A minibinder for a peptidase A2 domain-containing protein

The binder covers a mixed surface on a peptidase A2 domain-containing protein from Nitrososphaerota: strands bearing aromatic and aliphatic side chains, beside a loop rich in charged residues. All structures and binding outcomes here are computed predictions, not experimental measurements.

Target sequence, possibly one domain of the protein: MTIEGRLISGWLPFIYAKFICDQLQVNRDILLVVDTGTTITTINEFDARQMKIDYSKLTKNQDSLGIGGSAQSYLAESCHLYFGEGIESVDVKPVKFLRQINVEKPDQERYPSLLGMDVLRNYKISFAESKVILEKSVLE

Starting binder, the first working design: MSKEEQAFEDGVWLLRFAMEKQGVSDEEFFNEARSNLRALSNELISKGKSIREIVIELVLAATELVAIYKAEHN

The predicted pose of the binder on its target:
């Protein structure tokens, strides 16, 4: 199974995926940056707002380490990512959602939604030309 | 071309890619969205943002502009 994404500028890998979470009534295409430095797949505040997330249905995550107005994170128990028009499907449990609570730094840079190691650890990640390629491990 | 101009072209490329993924072919929208990306790029440059920051902001703006268009025309 192979998931294909793109490299922008030669260094920013991203993948479009359909994100589905029935309990939140979300079914939406999103752009995910491949980020091996992130443990839990994370939906940024902008994507969460576009999804109209009902945070009362989510569990507040106490492991937020922000200082001076960091975003609060919330966890959804079971969501799904579909890649390649549904050729590859991945269950993601949990998914972290960010919510901006305080803006001591109103000019703080936005970050994309991130595909984390919770998903990536199951794949071989390679770069070919202007593409990022995720392949199911075939190591025997 | 400069790194700043390349960042802008990368954003425009993403705009076209996102339009294709969402079935949007409106050229008037494309031209207006591209103009918005140029304005955003110039603003970020004037604020001294790094090339990395500029690319990320343009990518996000392109995807959001298409999503807004799609919501307004469905």
């Amino acid at each position: 199974m192979t998931i294909e994404g793109r490299l922008i500028s030669g260094w920013l890998p991203f993948i479009y995926a359909k994100f589905i979470c029935d309990q939140l009534q979300v079914n939406r295409d999103i752009l995910l940056v491949v980020d091996t430095g992130t443990t839990i797949t994370t939906i940024n505040e902008f994507d969460a707002r576009q999804m109209k997330i009902d945070y009362s249905k989510l569990t507040k995550n106490q492991d937020s380490l922000g200082i001076g107005g960091s975003a609060q994170s919330y966890l959804a128990e079971s969501c799904h990512l579909y890649f390649g028009e549904g050729i590859e499907s991945v269950d993601v449990k949990p998914v972290k959602f960010l919510r901006q609570i305080n803006v001591e730094k109103p000019d703080q840079e936005r970050y994309p939604s991130l595909l984390g190691m919770d998903v990536l650890r199951n794949y071989k990640i390679s770069f070919a030309e202007s593409k990022v390629i995720l392949e199911k491990s075939v190591l025997e | 071309m400069s790194k700043e101009e390349q960042a802008f072209e990368d954003g425009v490329w993403l705009l076209r890619f996102a339009m294709e993924k969402q079935g949007v072919s409106d050229e008037e929208f494309f031209n207006e969205a591209r103009s918005n990306l140029r304005a955003l790029s110039n603003e970020l440059i004037s604020k001294g943002k790094s090339i990395r920051e500029i690319v990320i902001e343009l990518v996000l703006a392109a995807t959001e502009l298409v999503a807004i268009y799609k919501a307004e025309h469905n």

1. What does V55→A, in binder helix 3, do to predicted binding? Result: The edit is expected to hurt. Alanine still touches target W11, and binder V59 gains contact with target L12, but the smaller side chain probably covers the tryptophan ring less well. Valine stays.

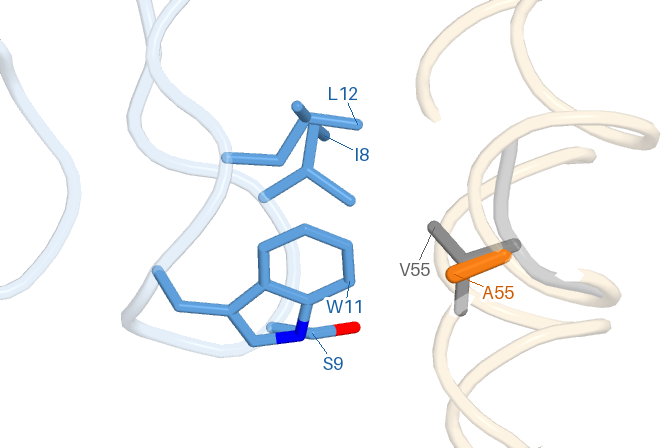
V55→A near target I8, S9, W11 and L12, with the old side chain gray, the new one orange and target residues blue. In every panel, a dashed line is a polar contact in that particular model; a bond that most other predictions lack is treated as absent in the text.

2. How does a design with E53→Y and E64→S, both in helix 3, compare? Result: It is a poorer predicted binder. Tyrosine removes a negative charge near target E109 and rests against target D107, while serine meets target F46 but gives up the salt bridge to target R110. Neither edit can be blamed alone, and both are dropped.

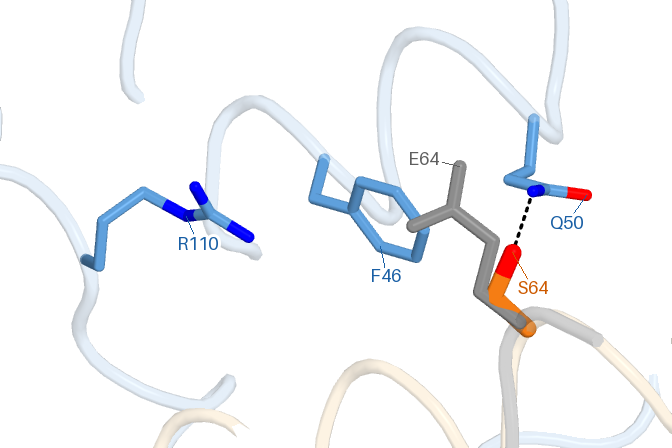
E64→S with target F46, Q50 and R110.

3. What if the only edit is E53→R? Result: This is a predicted gain. Glutamate places a like charge beside target E109, whereas arginine packs against that residue, forms a salt bridge with it and hydrogen-bonds to the backbone of target R110. Turning repulsion into attraction is the likely benefit. R53 enters the working design.

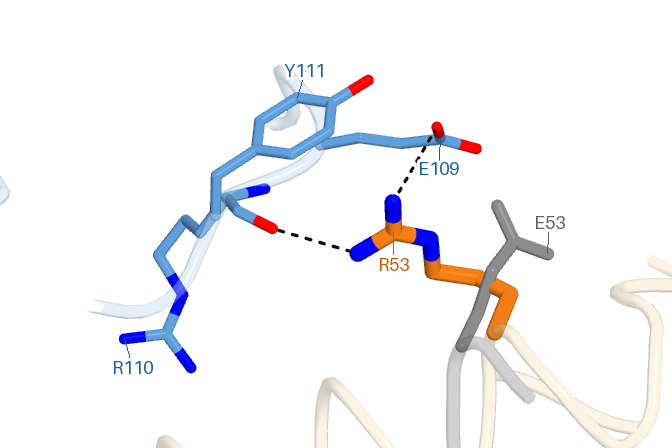
E53→R with target E109, R110 and Y111.

4. How does R53→H fare at the same position? Result: The design underperforms in silico. Histidine still lies against target E109, but the salt bridge and backbone hydrogen bond disappear, plausibly because it is shorter and mostly uncharged. Arginine is retained.

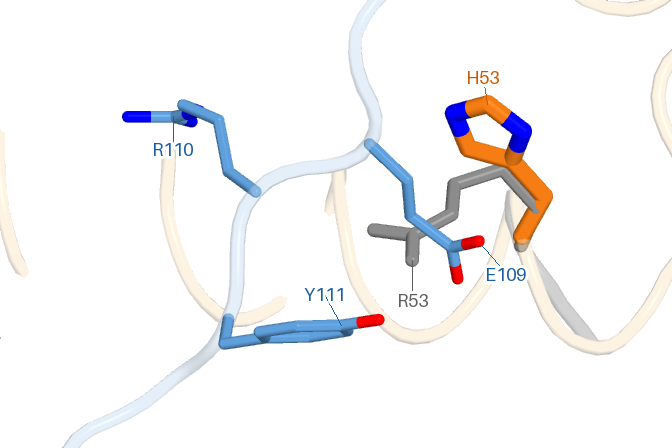
R53→H with target E109, R110 and Y111.

5. What is the effect of L60→F in helix 3? Result: The predicted loss is large. Like leucine, phenylalanine contacts target R110, Y111 and P112. Elsewhere, however, binder W13, L14 and T63 lose touch with target F14, I8 and L31, respectively. The ring may be too bulky here, prying the binder away from the strands. The edit is discarded.

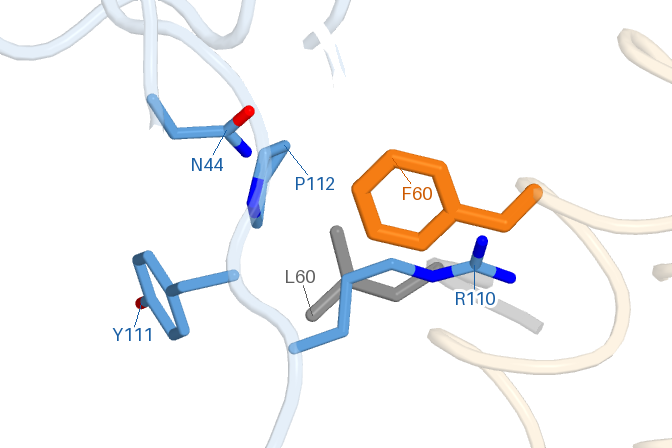
L60→F with target N44, R110, Y111 and P112.

6. What happens when L14→M in helix 1 accompanies R53→F? Result: The pair is expected to reduce affinity. Methionine keeps target F14 and L31 but trades target I8 for Y16. Phenylalanine touches target E109 without arginine's salt bridge or hydrogen bond. That echoes the histidine variant, although methionine may also contribute. Neither edit is kept.

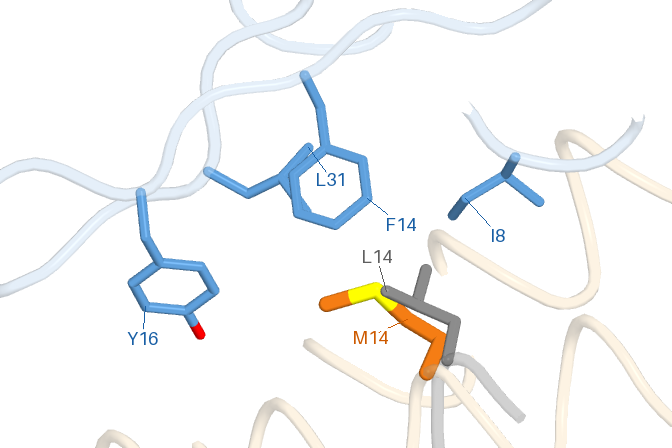
L14→M with target I8, F14, Y16 and L31.

7. How does shortening an acid in helix 3, E57→D, affect the design? Result: Predicted binding is about the same. Aspartate loses the salt bridge to target R110 and finds no lasting partner, which suggests that this bridge is dispensable in this setting. The working design keeps E57.

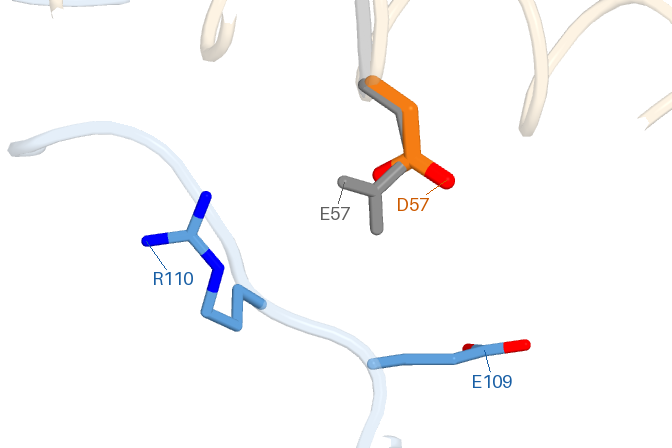
E57→D with target E109 and R110.

8. What follows from combining L60→V and T63→N in helix 3? Result: The design is a better predicted binder. Valine keeps target R110 and P112 while letting go of Y111, and asparagine sits against target L31 as threonine does. Elsewhere, binder W13 meets target I8 and binder K47 forms a salt bridge with target D107, though binder E43 also nears that acid. A smaller residue at 60 may let the binder settle differently, but neither edit is tested alone. Both carry forward.

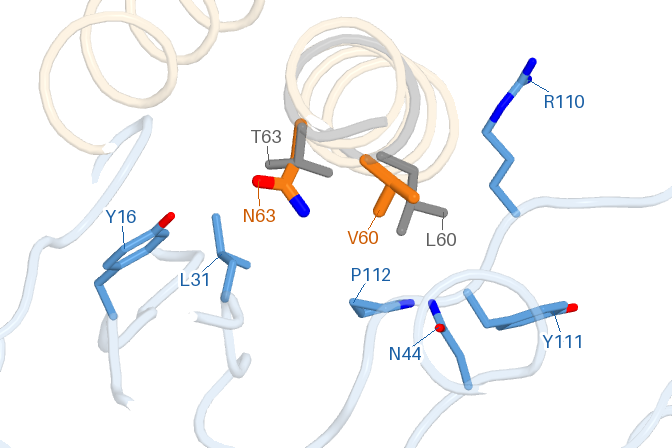
L60→V and T63→N with target Y16, L31, N44, R110, Y111 and P112.

9. Where does E64→W, in helix 3, leave the design? Result: It underperforms the working design in silico. Tryptophan preserves contact with target F46 but cannot form the salt bridge to target R110. Binder A61 and A67 also lose contact with target R110 and F46, respectively, so the large ring may fit awkwardly. Glutamate stays.

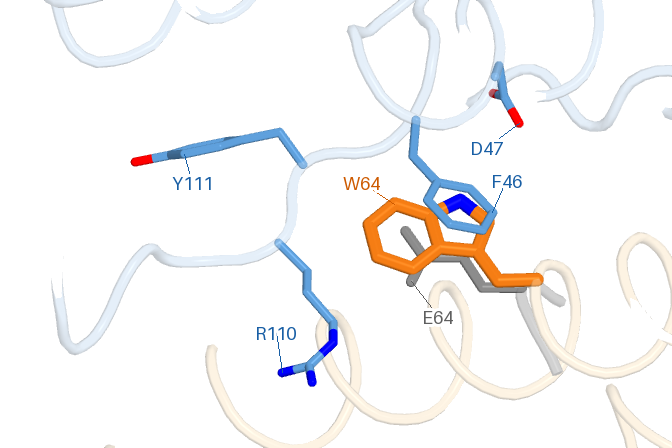
E64→W with target F46, D47, R110 and Y111.

10. What does A18→L do in helix 1? Result: It is expected to enhance affinity. Alanine has no consistent contact with the target, whereas leucine reaches target Y16, probably burying more nonpolar surface against the ring. Binder N63 also gains a hydrogen bond to target D47. L18 joins the working design.

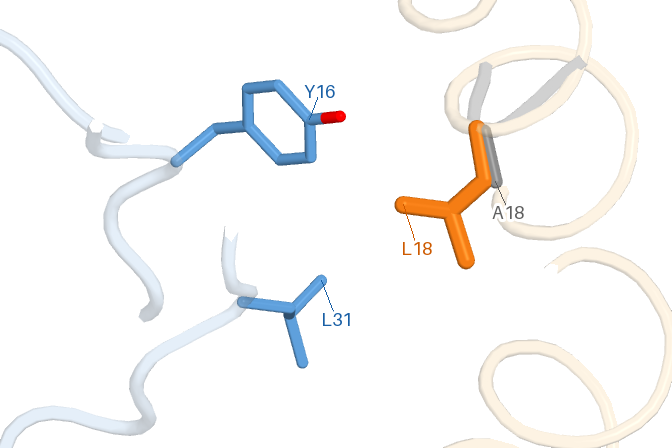
A18→L with target Y16 and L31.

11. How does introducing a charge in helix 3 with I68→K turn out? Result: The prediction is essentially unchanged. Both side chains lie against target F46, and the hydrocarbon stem of lysine presumably stands in for isoleucine. The edit is not adopted.

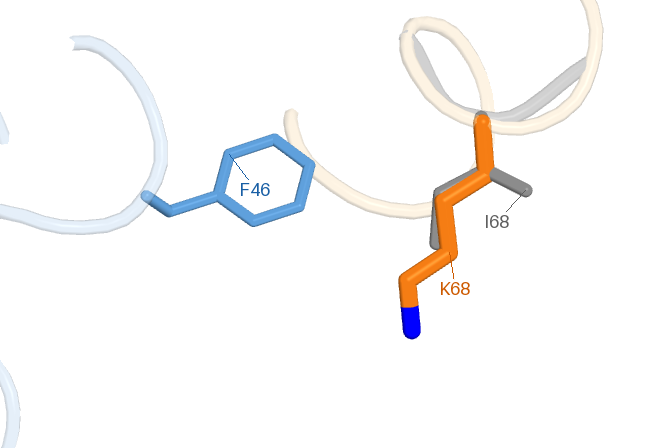
I68→K with target F46.

12. What comes of D10→L in helix 1 together with A61→K in helix 3? Result: The combination is a predicted loss. Leucine touches target I8 and S9 but lacks aspartate's hydrogen bond to S9, while position 61 only grazes target R110 with either residue. The missing bond is a plausible cause, though a cost from lysine cannot be excluded. Both edits are set aside.

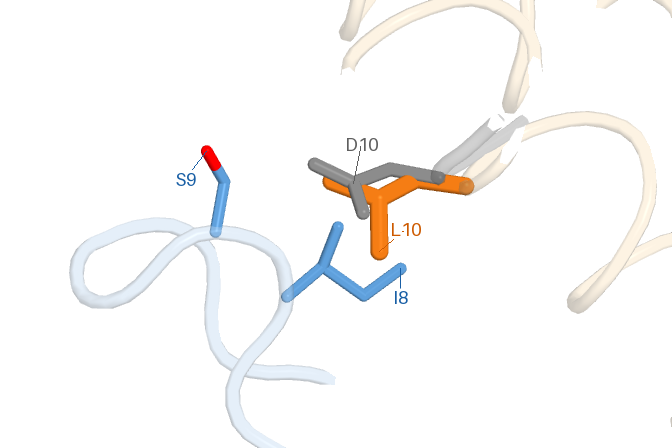
D10→L with target I8 and S9.

13. How does E64→F compare with the working design? Result: The two perform about equally in silico. Phenylalanine gives up the salt bridge to target R110 but keeps target F46 and adds target R49. This extra packing, absent with tryptophan, may offset the lost charge pair. E64 remains.

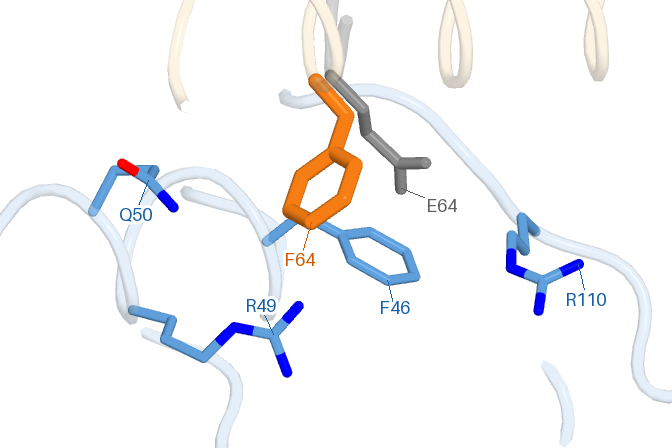
E64→F with target F46, R49, Q50 and R110.

14. What is the effect of I51→L in helix 3? Result: There is no clear predicted gain or loss. Neither residue makes a persistent contact with the target, and their similar size and chemistry probably leave the binder undisturbed. Isoleucine stays.

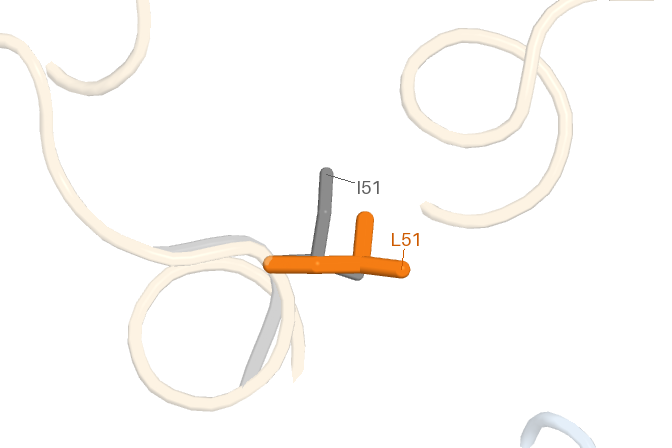
I51→L, with no target residue near enough to be drawn.

15. How does the design respond to K47→T in helix 2? Result: Expected affinity holds about level. Threonine loses the salt bridge to target D107 and makes no replacement contact. Charge pairs exposed to water often contribute little, which may be the case here. Lysine is retained.

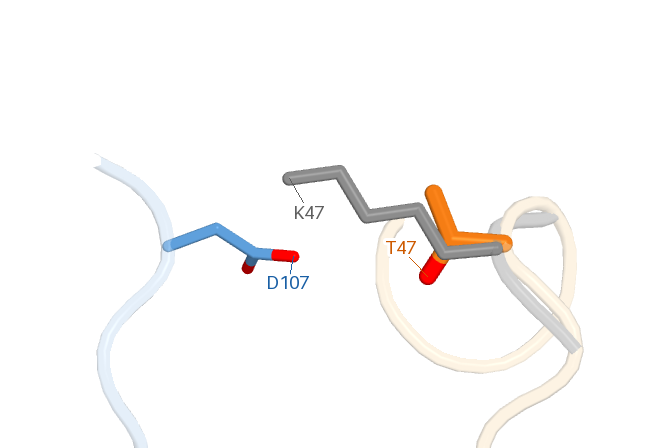
K47→T with target D107.

16. What happens with F17→G in helix 1? Result: The edit is expected to hurt. Phenylalanine packs against target F14 and Y16, whereas glycine only brushes Y16. A new hydrogen bond from the backbone of binder L18 to target Y16 apparently fails to repay the lost aromatic packing, and glycine may also loosen the helix. F17 stays.

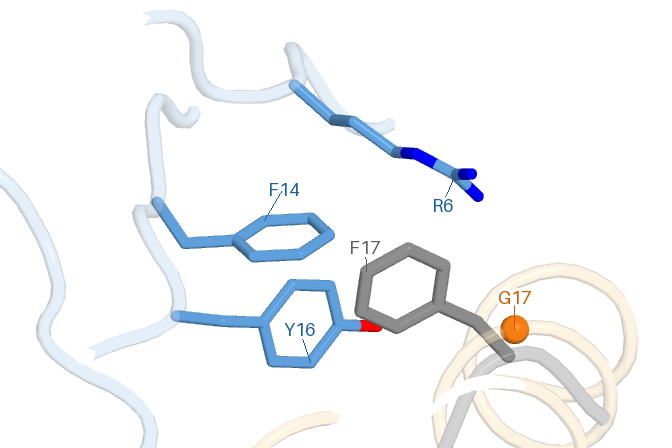
F17→G with target R6, F14 and Y16.

The best design overall is design 10, which carries A18→L, E53→R, L60→V and T63→N. It is a far better predicted binder than the start, and its interface is modelled with confidence.

Final sequence: MSKEEQAFEDGVWLLRFLMEKQGVSDEEFFNEARSNLRALSNELISKGKSIRRIVIELVVAANELVAIYKAEHN

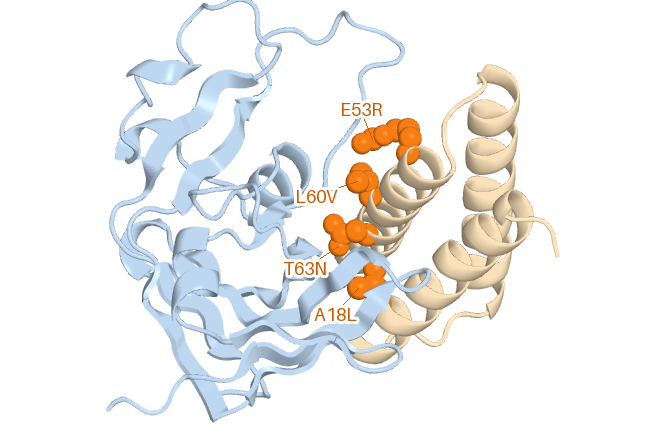
The whole final complex, with the target pale blue, the binder pale orange and side chains that differ from the start as orange spheres.

On the target's strands, the predictions favor substantial nonpolar side chains. Binder W13, L14, F17 and L18 cover the patch around target I8, F14, Y16 and L31, with phenylalanine preferred to glycine at 17 and leucine to alanine at 18. Valine at binder position 55 suits target W11 better than alanine does. The hydrogen bond from binder D10 to target S9 may also be worth keeping.

Along the charged loop, the predictions favor a long, positive side chain at binder position 53, facing target E109, and a compact aliphatic one at 60, against target R110, Y111 and P112. Valine there is supported only in combination with binder N63, which hydrogen-bonds to target D47 in the final model. Beside target F46, binder position 64 accepts glutamate or phenylalanine, and 68 accepts isoleucine or lysine. The salt bridges from binder K47 and E57 each appear dispensable. The choices predicted to be worth avoiding are trimming the side chains at 17 or 55, giving up the positive charge at 53, placing tryptophan at 64 and, above all, placing phenylalanine at 60.